Minibinder design against a Saprolegniaceae PX domain-containing protein

The target is a PX domain-containing protein from Saprolegniaceae, possibly a single domain of the full protein.

Target sequence: MTIGLSVTGHVEAAAKTVRFYVEMRGHGLHFGFNGRFSQLRALHLRLGSLLKHVDVTLTLPPFPPKHILDNMSSPANVARREAELFDYYTRLCTIDDAVVILAQQPIKAPTETDGVEFTPVQKSSRR

Starting 75-residue minibinder: DEILEHTRKAFEEAIPEKFREPYKLAMRQVIIYFQHEDYDNVVNYSREILRKYSDKSEKEIEEKINILKELVKRQ

Computed backbone of the complex, before any changes:
């Protein structure tokens, strides 16, 4: 079983923040989500909590450490974060329950605690 | 997450070990309903899972569901 994965950092037009776009594809699933590093960390913590209700022995891989100054838009920092998140989500994708829960997250405006936007990649704005 | 913890405990206590895989799939679906704030389905689906897989009486099942309903009201 293989899930196609991409992680791309995008500096917002105002150059104030970097959002990371994660896309997962495979086994009839094709979805994405995006957020700042801290928002993706919040999602990680919540997902770990949710998974314990399915199976107390399930443990997510560790989320990348907060060593990088958040919101730095330098290409080197963005690339480092992309690689760290790619490694994290590669490991997360070996946990089927985690992928299914992520794929089924509600599509709504970010909340203060999660802040992550979920995008159904099946829908194209290009038409 | 009192709703999810109660549901997990109700499934664990009332569903025989031989149905462990149906248990895990059911709990995952409850989590999905919960994330969508679809509390009607959290309650209704949990009841249907208990009726299908539990060896407990209908009275025992409804006692667990009534507690779940109370927790949902607090949301």
């Amino acid at each position: 079983m293989t899930i196609g994965l991409s992680v791309t950092g995008h500096v917002e037009a105002a150059a104030k923040t970097v959002r990371f776009y994660v896309e997962m594809r495979g086994h009839g699933l094709h979805f994405g989500f995006n957020g700042r590093f801290s928002q993706l960390r919040a999602l990680h913590l919540r997902l770990g909590s949710l998974l314990k209700h399915v199976d107390v022995t399930l443990t997510l891989p560790p989320f990348p450490p907060k060593h990088i100054l958040d919101n730095m838009s330098s290409p080197a920092n963005v690339a480092r974060r992309e690689a760290e998140l790619f490694d994290y989500y590669t490991r997360l994708c070996t946990i089927d329950d985690a992928v299914v829960i992520l794929a089924q997250q509600p599509i709504k405006a970010p909340t203060e605690t999660d802040g992550v936007e979920f995008t159904p990649v099946q829908k194209s704005s290009r038409r | 997450d009192e709703i999810l913890e109660h549901t997990r405990k109700a499934f664990e206590e009332a569903i025989p070990e031989k149905f462990r895989e149906p248990y895990k799939l059911a709990m995952r679906q409850v989590i999905i309903y919960f994330q969508h704030e679809d509390y009607d389905n959290v309650v209704n689906y949990s009841r249907e899972i208990l009726r299908k897989y539990s060896d407990k009486s209908e009275k025992e099942i409804e006692e667990k569901i009534n507690i779940l309903k109370e927790l949902v009201k607090r949301q």

The target site combines helical residues (Arg46, Leu50, Lys52, His53, Val54, Asp97, Val100, Ile101 and Gln104) with loop residues (Asp55, Gln105 and Pro106). The starting binder meets it mainly through helix 2, with additional contacts from helix 1 and loops. All structures and binding outcomes here are computed predictions, not measurements.

Each round makes substitutions in the binder and compares the result with the reference, the best design up to that point.

Round 1. L4P/M27L ranks far worse than the starting design. In the reference, binder Leu4 rests against target His53, and Met27 against His53 and Val54. The variant has no reliable pose. Proline may disrupt helix 1, and branched leucine may fit less well than flexible methionine, but the effects cannot be separated.

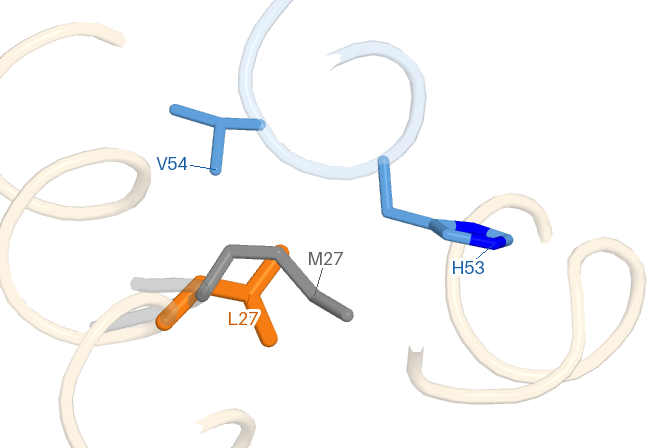
M27L laid onto the reference pose beside target His53 and Val54, with the old side chain gray, the new one orange and target residues blue. Only one of the repeated predictions is pictured each time, with dashes for its possible hydrogen bonds; a bond that most other predictions lack is treated as absent in the text.

Round 2. L4Y/I32M has much lower predicted affinity. Binder Leu4 on target His53 gives way to a bulky aromatic, and Ile32 on target Gln104 to a longer, more flexible chain. No dependable complex emerges, so a poorer fit at either position is only an inference.

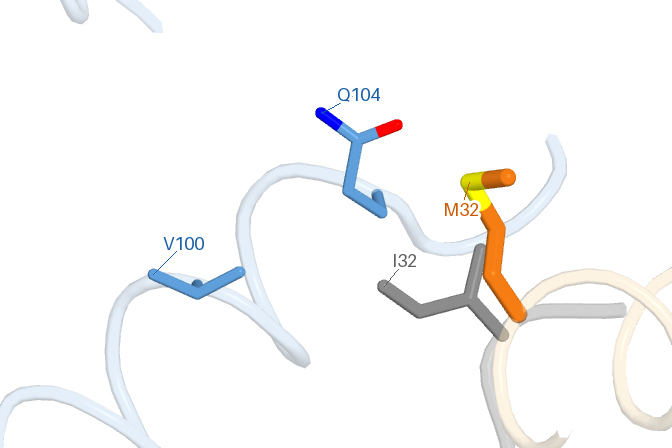
I32M overlaid on the reference pose, with target Val100 and Gln104.

Round 3. R8F/E37L ranks far below the reference. Binder Arg8 lies against target His53, while Glu37, in a loop, forms a salt bridge with target Lys108. Leucine cannot make that bridge, and both substitutions put hydrophobic groups where charged ones may be preferred. The variant's placement is too uncertain to show new contacts.

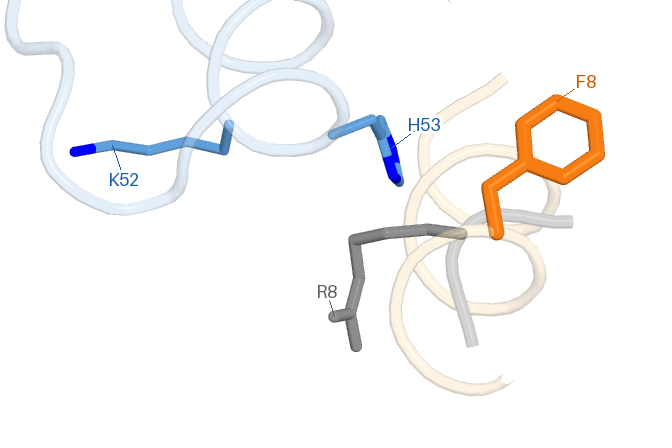
R8F laid onto the reference pose near target Lys52 and His53.

Round 4. With I32L/E37L, predicted affinity falls sharply. The charge that pairs with target Lys108 is again removed, and the side chain against target Gln104 keeps its size but branches differently. With no trustworthy pose, even the conservative I32L cannot be assumed harmless.

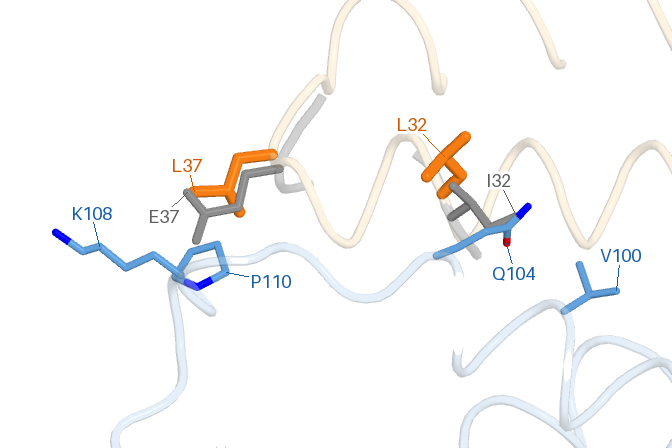
I32L and E37L with target Val100, Gln104, Lys108 and Pro110.

Round 5. R28E/Q35E ranks far worse. Binder Arg28 forms a salt bridge with target Asp97 and lies along Val100 and Ile101, while Gln35 contacts target Leu50 and hydrogen-bonds to Gln105. The variant cannot be placed reliably. Glutamate at 28 would face Asp97 with a like charge, a plausible source of repulsion.

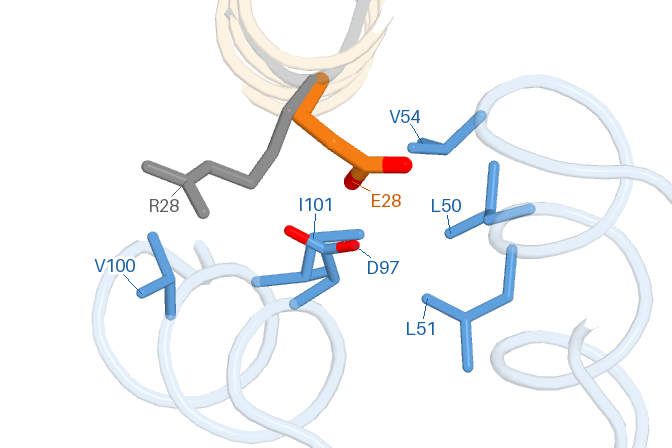
R28E overlaid on the reference pose among target Leu50, Leu51, Val54, Asp97, Val100 and Ile101.

Round 6. L4Y/I32L gives much lower predicted affinity and no settled pose. Both substitutions alter the shape of binder side chains that touch the target, at His53 and Gln104 respectively. Each has appeared before, but always with a partner, so responsibility remains open.

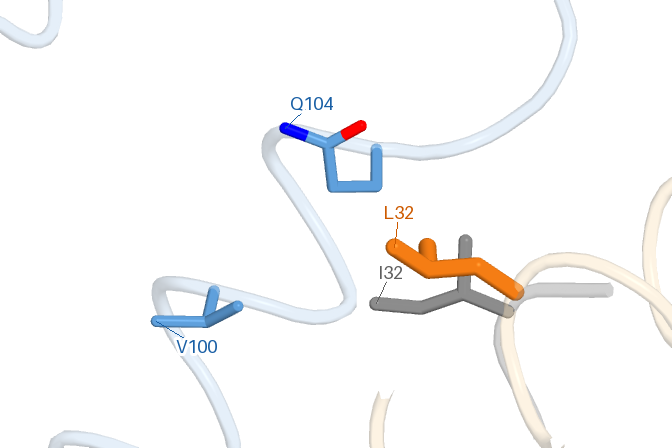
I32L laid onto the reference pose next to target Val100 and Gln104.

Round 7. Q35E/K69E ranks better and becomes the reference. Binder Glu35 keeps glutamine's contact with target Leu50 and its hydrogen bond to Gln105, and adds a salt bridge with Arg46. Position 69, in helix 4, has no persistent target contact before or after. A charge gained without a change of shape is the likely explanation, although K69E may contribute. This also points to R28E as the problem in round 5.

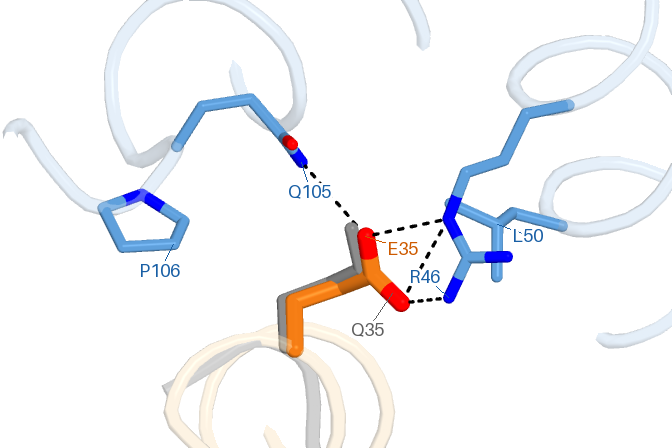
Q35E with target Arg46, Leu50, Gln105 and Pro106.

Round 8. H6F/R20Y ranks far worse than the new reference. Neither binder His6 in helix 1 nor Arg20 in helix 2 touches the target consistently, yet the variant has no reliable pose. Contacts do not explain this; the larger hydrophobic surfaces might disturb the binder's own fold.

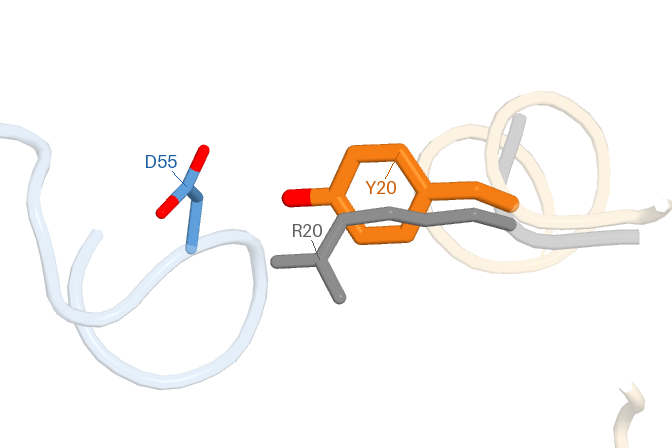
R20Y overlaid on the reference pose, with target Asp55.

Round 9. Predicted affinity is far lower for L4K/R28V. Lysine brings a charge to the binder's hydrophobic contact with target His53. Valine at 28 could suit target Val100 and Ile101 chemically, but it is short and cannot form the salt bridge with Asp97. These remain inferences, since the complex is poorly defined.

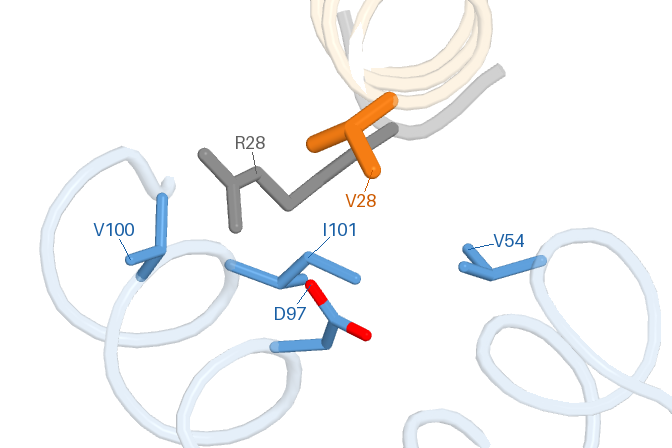
R28V laid onto the reference pose near target Val54, Asp97, Val100 and Ile101.

Round 10. R8N/R28I also ranks far worse, without a dependable pose. Asparagine has less reach than binder Arg8 toward target His53, and isoleucine at 28 offers nothing to the charge on target Asp97. As in round 9, hydrophobic character alone seems a poor replacement for Arg28, though a second substitution clouds both cases.

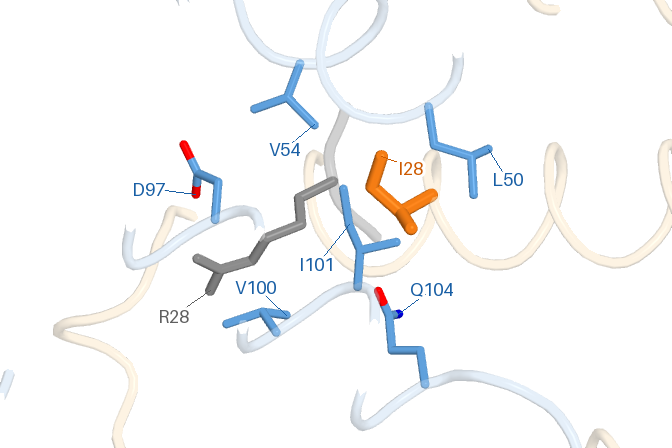
R28I with target Leu50, Val54, Asp97, Val100, Ile101 and Gln104.

Round 11. E5K/E35A lowers predicted affinity greatly. Binder position 5 only grazes target His53, whether as glutamate or lysine. Alanine at 35 loses the salt bridge with target Arg46, the contact with Leu50 and the hydrogen bond to Gln105, and instead makes a backbone-to-backbone hydrogen bond with Lys108. Those losses probably dominate, although the charge reversal at 5 is not tested alone.

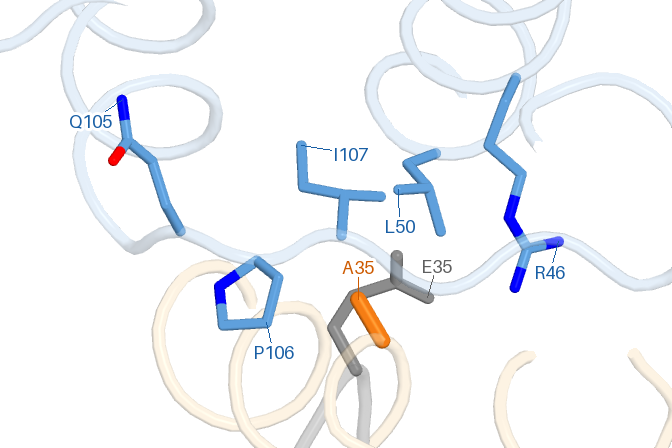
E35A with target Arg46, Leu50, Gln105, Pro106 and Ile107.

Round 12. L4H/M27F ranks far below the reference. Binder Leu4 and Met27 both lie against target His53, and each is replaced by a rigid ring. No credible pose results. The rings may fit around His53 less well than the original chains do.

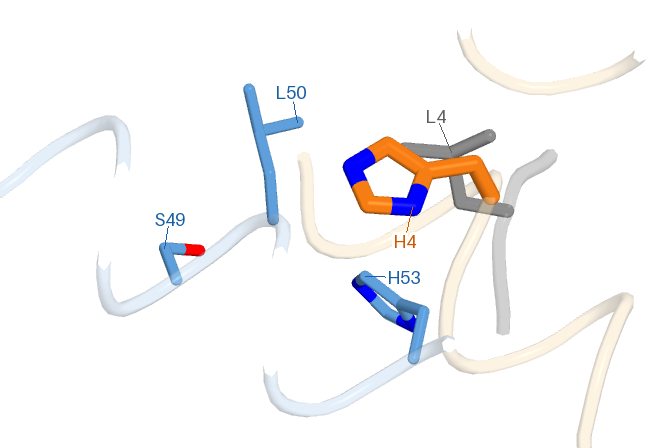
L4H overlaid on the reference pose beside target Ser49, Leu50 and His53.

Round 13. P22E/N66K has higher predicted affinity and is carried forward, together with Q35E/K69E, as the reference. Neither binder position, 22 in helix 2 or 66 in helix 4, holds a target contact before or after, so contacts do not account for the gain. Glutamate and lysine generally favor helices more than proline and asparagine do, and either might steady the fold.

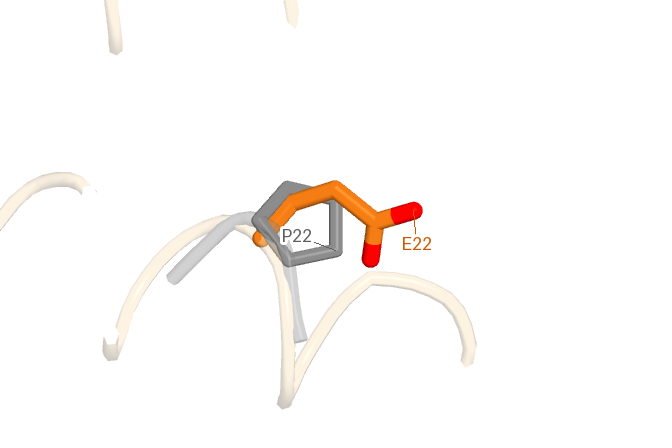
P22E, with no target residue close enough to be drawn.

Round 14. R28K/E35Q ranks far worse, conservative as both substitutions are. Binder Lys28 keeps the salt bridge with target Asp97 and touches Val54, but gives up arginine's contacts with Val100 and Ile101. Gln35 retains target Leu50 and Gln105 while losing the bridge to Arg46. The result is consistent with a need for both charge and packing at these positions, but does not apportion the loss.

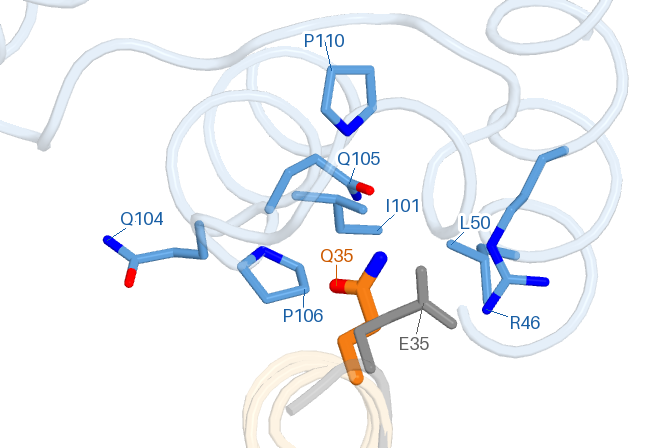
E35Q with target Arg46, Leu50, Ile101, Gln104, Gln105, Pro106 and Pro110.

Round 15. For E35W/H36I, predicted affinity is much lower. Binder Trp35 spreads across target Leu43, Arg46, Leu50 and Ile101, but lacks the Arg46 salt bridge and the Gln105 hydrogen bond. Ile36 still touches target Pro106 and loses histidine's hydrogen bond to the Gln104 backbone. Elsewhere, binder Ile31 gains contact with target His53, and Phe34 with Leu50. The added packing apparently does not make up for the lost polar interactions.

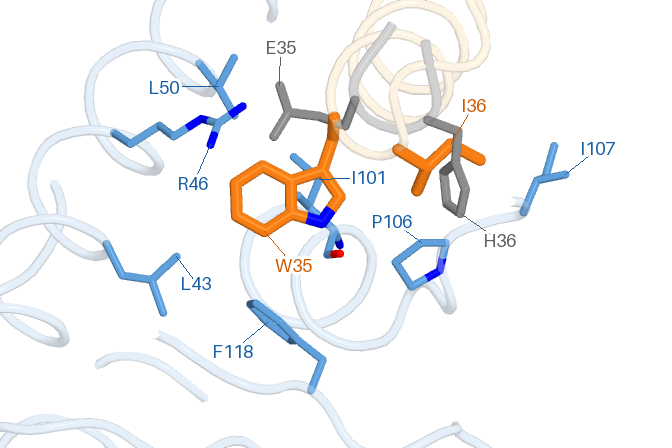
E35W and H36I with target Leu43, Arg46, Leu50, Ile101, Pro106, Ile107 and Phe118.

Round 16. R8Y/I31K ranks far worse and cannot be positioned with any certainty. Binder Ile31 sits against target Leu50 and Ile101, a hydrophobic patch where lysine's charge would probably be costly to bury. Tyrosine also changes the shape and charge presented to target His53 from position 8, so either substitution may be responsible.

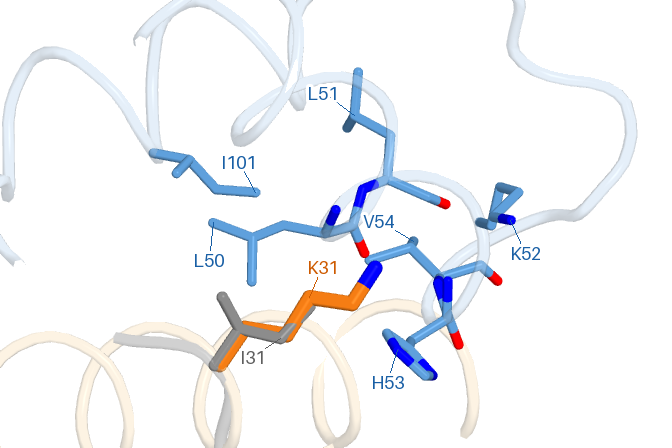
I31K laid onto the reference pose among target Leu50, Leu51, Lys52, His53, Val54 and Ile101.

Round 17. E5Q/I31F brings a large drop in predicted affinity, with no reliable pose. Binder Glu5 only brushes target His53, making position 31 the likelier cause. Phenylalanine stays hydrophobic but may be too bulky for the space by target Leu50 and Ile101. Together with round 16, this suggests that both size and chemistry matter there.

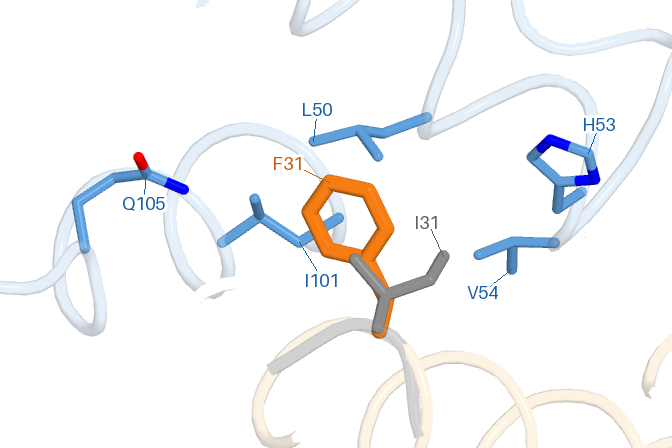
I31F overlaid on the reference pose near target Leu50, His53, Val54, Ile101 and Gln105.

Round 18. I32S/E35N ranks far worse. Binder Ser32 still contacts target Gln104, but the shorter, neutral Asn35 only skims Leu50, Gln105 and Pro106, without the salt bridge to Arg46 or the hydrogen bond to Gln105. Binder Arg28 and Ile31 both lose target Ile101, with Arg28 picking up Val54, and His36 loses its hydrogen bond to the Gln104 backbone. The smaller side chains seem to let helix 2 shift.

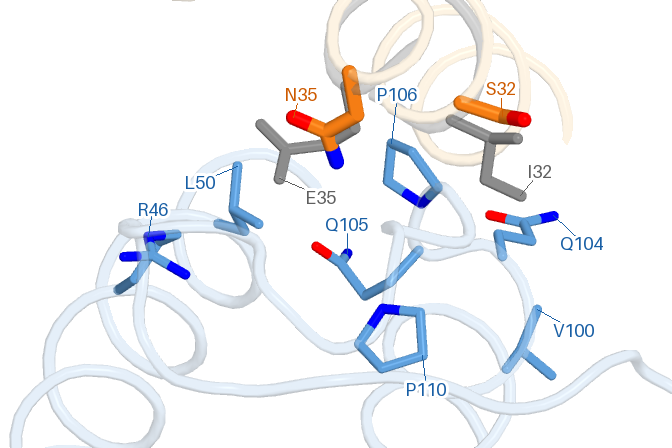
E35N and I32S with target Arg46, Leu50, Val100, Gln104, Gln105, Pro106 and Pro110.

The best design overall is that of round 13, which carries P22E/Q35E/N66K/K69E. It ranks far better than the start, and its interface is predicted with confidence.

Final sequence: DEILEHTRKAFEEAIPEKFREEYKLAMRQVIIYFEHEDYDNVVNYSREILRKYSDKSEKEIEEKIKILEELVKRQ

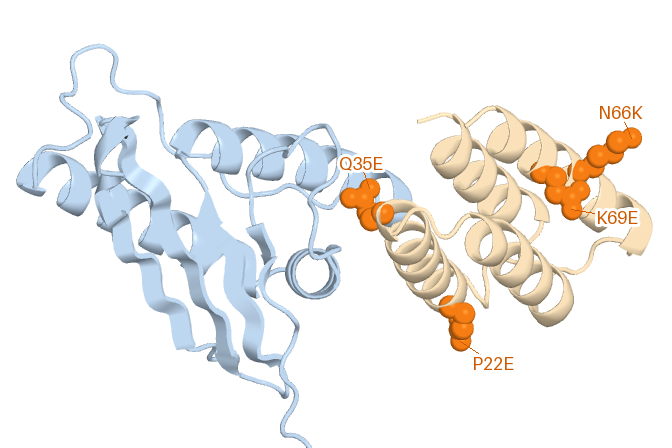
The whole final complex, with the target pale blue, the binder pale orange and side chains that differ from the start as orange spheres.

The predictions favor a binder whose helix 2 combines close-fitting hydrophobic contacts with matched charges. Position 35 is best served by glutamate, which pairs with target Arg46, lies on Leu50 and hydrogen-bonds to Gln105. Position 28 favors arginine, which pairs with target Asp97 while covering Val100 and Ile101. Between them, compact binder Ile31 fits against target Leu50 and Ile101, and Ile32 against Gln104. Binder His36 adds a hydrogen bond to the target's Gln104 backbone and contact with Pro106.

On the other side of the site, binder Leu4, Arg8 and Met27 surround target His53, with Met27 also reaching Val54. Binder Lys24, never varied, touches target Val54 and pairs with Asp55. The starting salt bridges from binder Asp1 to target Arg46 and from Glu37 to Lys108 are absent from the final interface, so they appear less central.

The predictions argue against neutral residues at binder position 35, replacing Arg28 even with lysine, charge or extra bulk at 31, reshaping 32, and new rings against target His53. Helix-favoring charged residues away from the interface may help. Because every substitution was made with a partner, these preferences are inferred from patterns across rounds.